Student: Which surface of the target does this nanobody cover? The target is an HxlR family transcriptional regulator from Gammaproteobacteria: MANSKARRAENNLEKESSRAECGDMQSCPVTTAIDVIGGKWKVIILYQLRGKTLRFGELKRSIPRITQKMLTHQLRELEADKLITRHVYAEVPPKVEYTSTDLAERLNPALDLLCEWGSEYQKAHQD

The starting binder is: DVQLVESGGGSVQAGGSLRLSCAASGKLDDDYTYGWFRQAPGKEREGVAAGFAADGSTYYADSVKGRFTVSLDNAENTVYLQMNSLKPEDTALYYCAATDPYNDDDDDRDRMDYWGQGTQVTVSS

Backbone model:
Amino acid sequence: MANSKARRAENNLEKESSRAECGDMQSCPVTTAIDVIGGKWKVIILYQLRGKTLRFGELKRSIPRITQKMLTHQLRELEADKLITRHVYAEVPPKVEYTSTDLAERLNPALDLLCEWGSEYQKAHQD
Amino acid sequence: DVQLVESGGGSVQAGGSLRLSCAASGKLDDDYTYGWFRQAPGKEREGVAAGFAADGSTYYADSVKGRFTVSLDNAENTVYLQMNSLKPEDTALYYCAATDPYNDDDDDRDRMDYWGQGTQVTVSS
Repeated sequence: MANSKARRAENNLEKESSRAECGDMQSCPVTTAIDVIGGKWKVIILYQLRGKTLRFGELKRSIPRITQKMLTHQLRELEADKLITRHVYAEVPPKVEYTSTDLAERLNPALDLLCEWGSEYQKAHQD
Repeated sequence: DVQLVESGGGSVQAGGSLRLSCAASGKLDDDYTYGWFRQAPGKEREGVAAGFAADGSTYYADSVKGRFTVSLDNAENTVYLQMNSLKPEDTALYYCAATDPYNDDDDDRDRMDYWGQGTQVTVSS
């Protein structure tokens, strides 16, 4: 005999979690994600850092349209939001490298879905 | 923009001391890498000492460790290089430099955003 009380409790928790995630205007997690990674450059920077360690110049060259000032600004915000780590090495001048954090790496599946959707949108609007 | 003006250079005998100063026109205490570089005649410019304004950490070339101390005075917005136990090999034109601590490009040896004009240090034996 299946445990119907436990099964019903599990179903209710999944249902409430799904509705609470996007139904609460004060704390909607999608709004939080947009506030953190929104804008033109942060998603592109995180994409470049996927599985890589890069210096500022390497990032700048991989995103040729970004200005030095804008890249600096974006890296400061990404570090403050704990999406990247800035590694400093004892040299003169100090060597600086960037990696994505575990928190940022958890965005990768969502970024892949956004990339897929964007490709479909571009194709639909080619003509 | 930051303007940097060095002073304190001069002639000194081996074993002596000098203190270089670098007055900055813009605030360095917010978020800058500051440092000192030097260029001897016929040689490439080399890093001597550097620090991060935000956390006060400092870094030194092996050739000057234990003899030189770099510091930032936030109240006077001035970077210092205390040079002790000077050797003839320390003779060079010394430059103060500053850059954003997030900027780093290993293809550009002069990757600092701001440079002073330089102050001469001459160490005679």

Tutor: It spans helices, strands and an exposed loop. The target's V88, A90, P93 and P94 meet aromatic binder residues, while its R55, R61 and R76 pair with aspartates. Numbering is sequential along each chain, without an antibody scheme. All structures and binding effects here come from computation rather than measurement.

Student: The binder's D107, in CDR3, has no steady contact. With D107Y, is binding tightened or loosened?

Tutor: Seemingly neither, in the predictions. The tyrosine lies against the target's R61, but the binder's D105 leaves the target's G57, perhaps an even trade. The starting design remains the template, the best so far, on which each candidate is built.

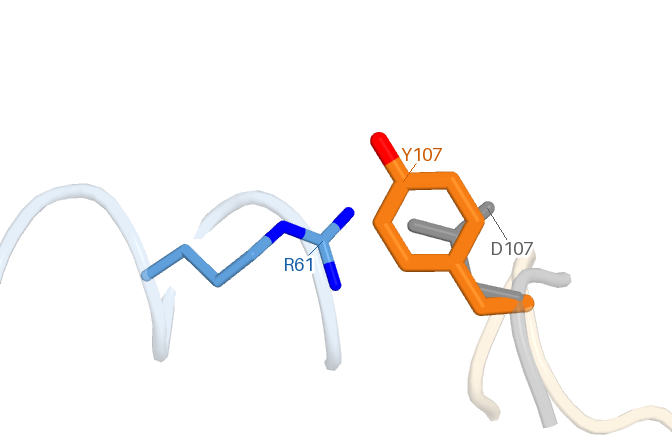
D107Y beside the target's R61, with the old side chain gray, the new one orange and target residues blue. In every panel, a dashed line is a polar contact in that particular model; the text counts only contacts that most of the models share.

Student: Y59 in CDR2 rests on the target's V88, A90 and P94, while P101 in CDR3 has no steady partner. What are Y59F and P101K together likely to do?

Tutor: Likely enhance binding, so this becomes the template. F59 keeps the same nonpolar neighbours, which need no hydroxyl, and K101 reaches the target's Q68. Either change could be responsible.

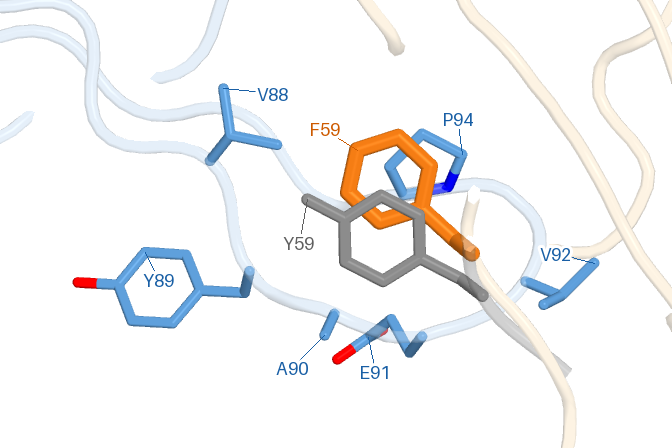
Y59F with the target's V88, A90 and P94.

Student: F59 covers that patch, and CDR3's Y102 now touches the target's T72 and R76 and hydrogen-bonds to E79 and R86. Would F59I with Y102F compromise the hold?

Tutor: Yes, the predicted hold weakens, so both are dropped. I59 trades the target's V88 for E91, and F102 moves to the target's F56, giving up its hydrogen bonds. Losing the ring at 59 or the hydroxyl at 102 could explain it.

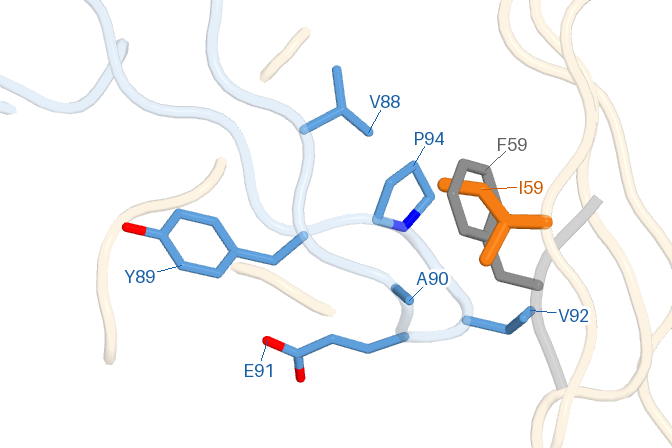
F59I with the target's V88, A90, E91 and P94.

Student: T33 in CDR1 only grazes the target's P94, and Y102 has those same polar partners. Would the T33I and Y102W variant bind less well than the template?

Tutor: Yes, less well by prediction. I33 finds no steady contact, and W102 settles against the target's F56 and V96, with a backbone hydrogen bond to Q68. The larger ring may not fit tyrosine's place, though I33 could share the blame.

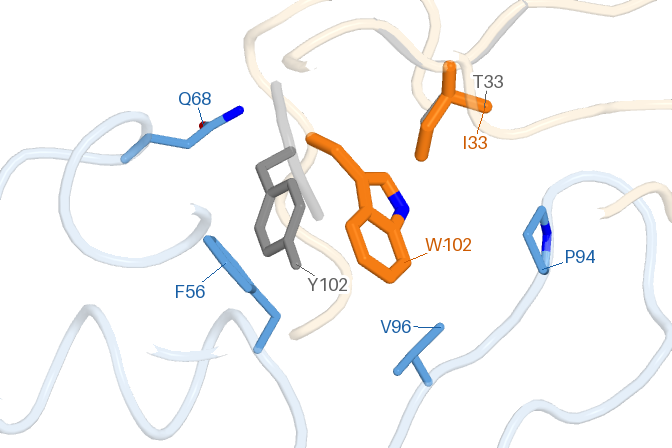
Y102W and T33I, with the old binder laid onto the new pose, near the target's F56, Q68, P94 and V96.

Student: A54 in CDR2 makes no lasting contact. Does binding survive A54R intact?

Tutor: Yes, and it is predicted to improve, giving a new template. R54 forms a salt bridge with the target's E79 and lies against R76 and R86. Arginines can stack despite their like charge, and the bridge probably offsets the repulsion. The binder's D104 also gains a salt bridge to the target's R61.

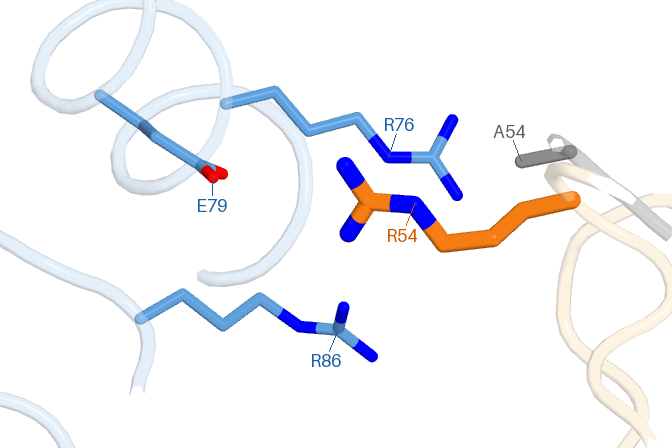
A54R with the target's R76, E79 and R86.

Student: T33 still just brushes the target's P94. I'm worried T33V might wreck binding. Should I be?

Tutor: Somewhat: binding is predicted to worsen, so threonine stays. V33 has no steady contact, and the binder's D104 loses its links to the target's G57, E58 and R61. The contacts don't show why so small a swap does that.

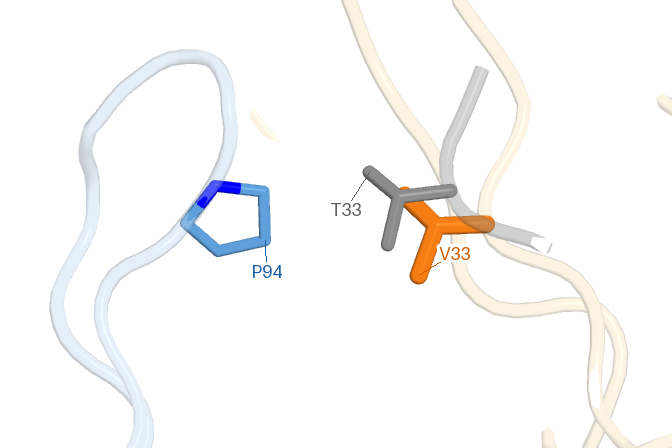
T33V near the target's P94.

Student: Suppose T33V comes with K101E, replacing a lysine that now only skims the target's Q68. Is binding tightened or loosened?

Tutor: Tightened, by the look of the model, and both changes enter the template. E101 forms a salt bridge with the target's R86, V33 now sits on P94, and the binder's Y102 hydrogen-bonds to the target's R76. Since valine alone fared worse, glutamate probably makes the difference, supplying negative charge beside clustered arginines.

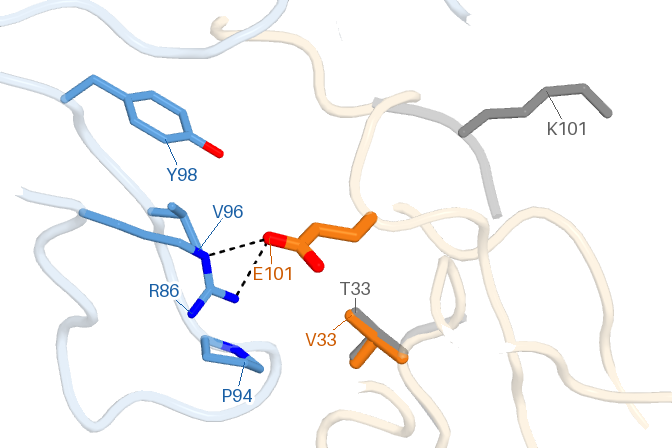
K101E and T33V, with the old binder laid onto the new pose, near the target's R86 and P94.

Student: R54 bridges to the target's E79 and leans on R86. What's R54I likely to do?

Tutor: Likely diminish binding sharply. The prediction finds no reliable bound arrangement, so there are no new contacts to read. A short, nonpolar branch cannot pair with E79, which may be the cause.

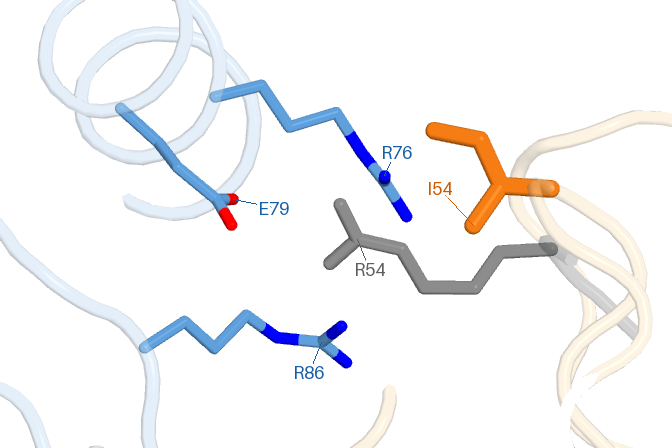
R54I with the target's R76, E79 and R86.

Student: Y102 now nestles against the target's F56, Q68 and T72 and hydrogen-bonds to R76. Would Y102I compromise the hold?

Tutor: Yes, likely compromising it. I102 touches the target's P94 instead, and the binder's E101 loses its bridge to the target's R86. This partly polar site seems to prefer a ring with a polar group.

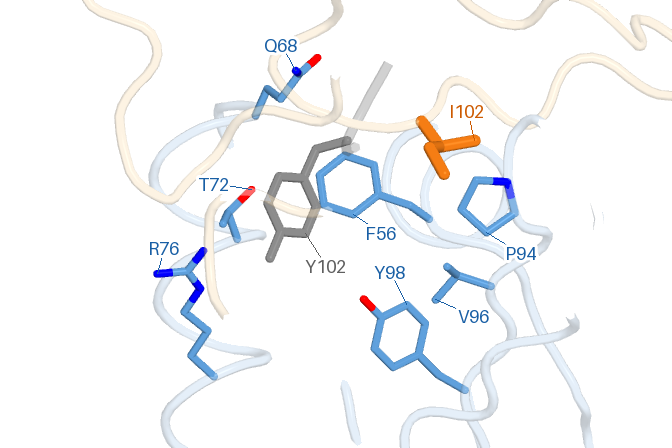
Y102I with the target's F56, Q68, T72, R76 and P94.

Student: R54S replaces the partner of the target's E79, and D106A replaces a CDR3 residue at the fringe of the target's R55 and R61. Would that pair bind less well?

Tutor: Yes, far less well in the model. S54 makes no steady contact, and A106 remains peripheral. I suspect serine is too short to reach E79, although the changes aren't separated.

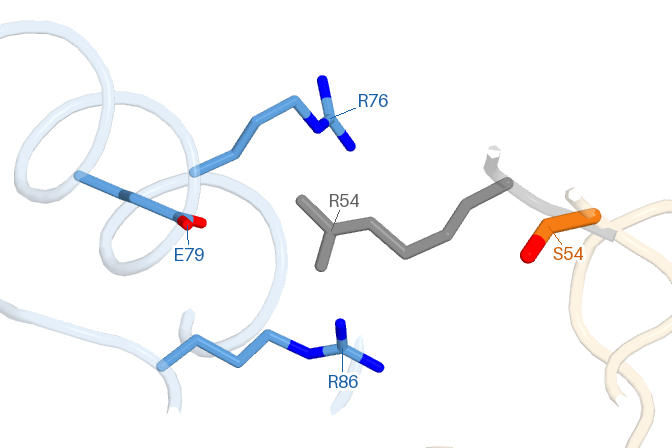
R54S with the target's R76, E79 and R86.

Student: Does binding survive R54Y intact, with a ring where arginine meets the target's E79 and R86?

Tutor: No, the computed binding weakens greatly. Y54 rests on the target's R76, but the binder shifts, losing the bridges to E79 and R86. Bulk apparently cannot stand in for the charge pair.

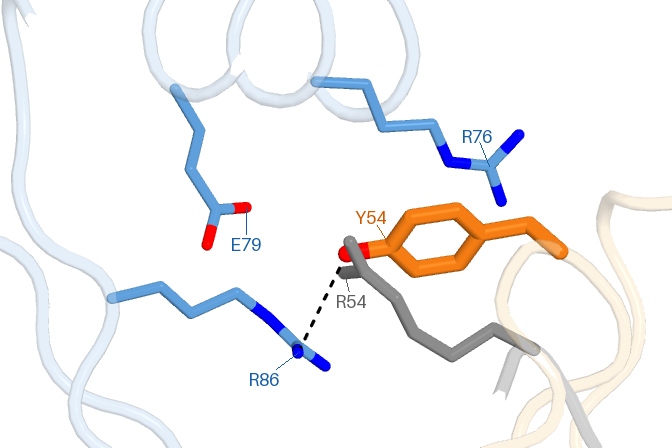
R54Y with the target's R76, E79 and R86.

Student: Y102 still sits among the target's F56, Q68, T72 and R76, and CDR3's D110 grazes the target's P93. Should I worry about Y102H with D110N?

Tutor: No, the predictions leave binding about the same, and the template stands. H102 keeps F56, Q68 and T72 without the hydrogen bond to R76, while N110 has no steady partner. Another polar ring seems acceptable, so that bond may be dispensable.

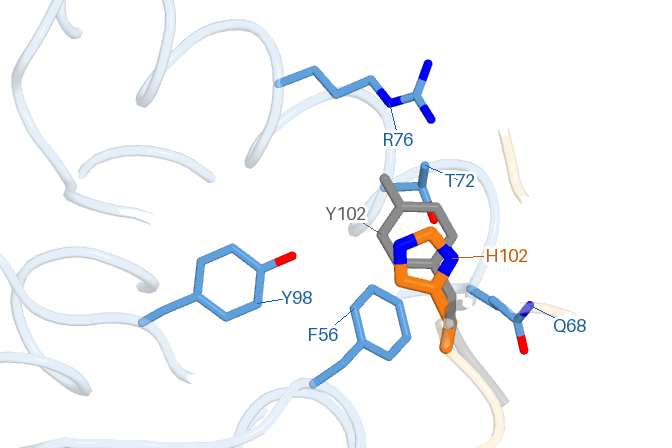
Y102H with the target's F56, Q68, T72 and R76.

Student: A50 in CDR2 lightly touches the target's V92 and P94, and R109 in CDR3 lies along the target's K95, near R55. With A50V and R109I, is binding tightened or loosened?

Tutor: Loosened, by the look of the prediction. V50 presses on the target's V92, P93 and P94, but the binder's V33 loses P94, and I109 gives up K95. Crowding at the loop or the lost arginine contact could outweigh the added packing.

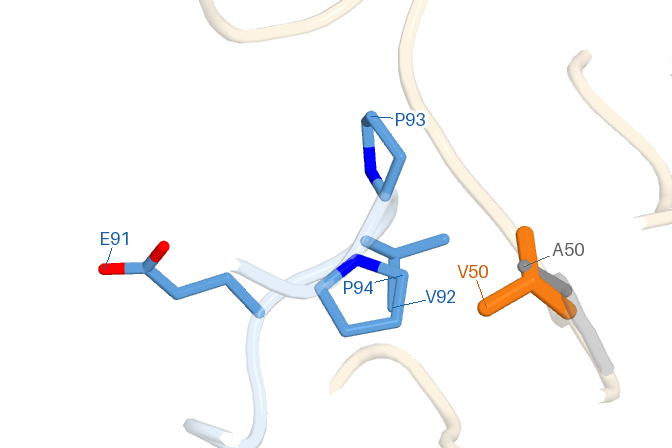
A50V with the target's V92, P93 and P94.

Student: E101 pairs with the target's R86, and D106 hovers by the target's R55 and R61. What are E101Q and D106R likely to do?

Tutor: Likely diminish binding. Q101 holds R86 by a hydrogen bond instead of a salt bridge, and R106 only brushes R55. Both changes make the binder less negative against a positive surface, so either may contribute.

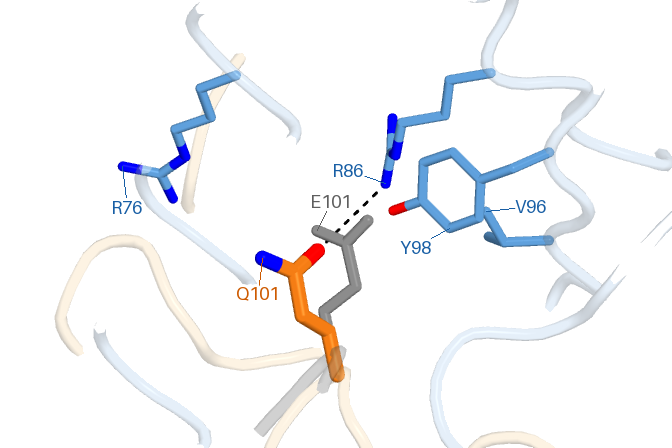
E101Q with the target's R76 and R86.

Student: R54 has its bridge to the target's E79, and CDR3's D100 hydrogen-bonds to the target's Q68. Would R54K with D100E compromise the hold?

Tutor: Yes, severely, according to the model. K54 sits near the target's like-charged R76 without bridging to E79, E100 loses Q68, and the binder's E101 leaves the target's R86. Lysine may lack the reach and flat, stackable tip of arginine, though D100E could also matter.

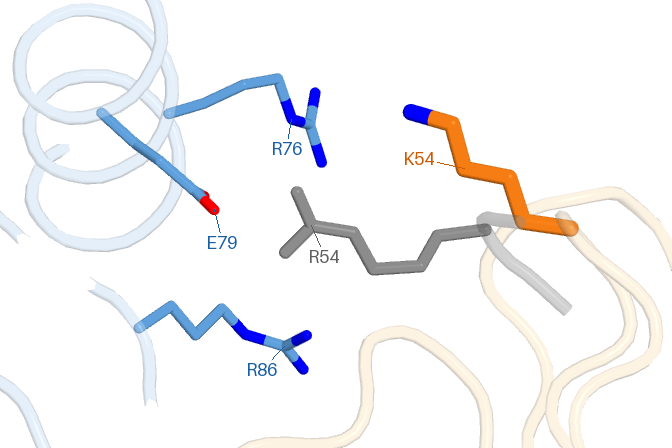
R54K with the target's R76, E79 and R86.

Student: Which design comes out best overall?

Tutor: The template carrying T33V, A54R, Y59F and P101E, the last by way of lysine. It is predicted to bind far better than the start, with moderate confidence in its interface.

Its sequence is: DVQLVESGGGSVQAGGSLRLSCAASGKLDDDYVYGWFRQAPGKEREGVAAGFARDGSTFYADSVKGRFTVSLDNAENTVYLQMNSLKPEDTALYYCAATDEYNDDDDDRDRMDYWGQGTQVTVSS

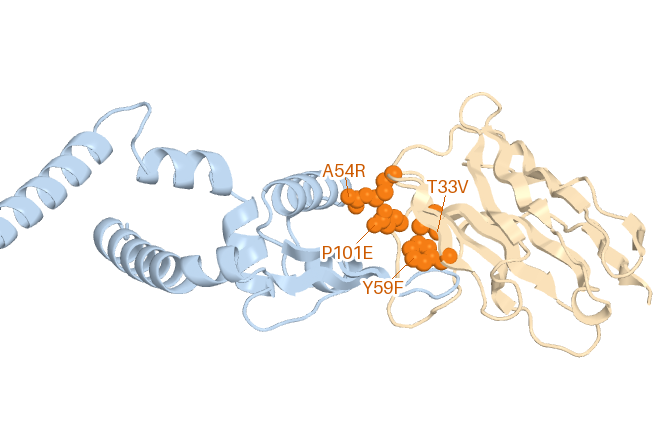
The final complex, with the target pale blue, the binder pale orange and side chains that differ from the start as orange spheres.

Student: So what does this target want from a binder?

Tutor: The predictions favor arginine at binder position 54, facing the target's E79, and glutamate at 101, facing R86. Position 102 suits tyrosine, or perhaps histidine, against the target's F56, Q68 and T72. The binder's F37, F52 and F59 cover the nonpolar stretch from V88 to V96, joined by V33 when E101 is present. Its D31 and D104 pair with the target's R76 and R55, though neither was varied.

The predictions argue most strongly against replacing R54, and also against isoleucine at 102 or valine at 33 on its own. More tentatively, because they come from paired changes, they discourage extra bulk at 50, losing the ring at 59, phenylalanine or tryptophan at 102, and removing the negative charge at 101.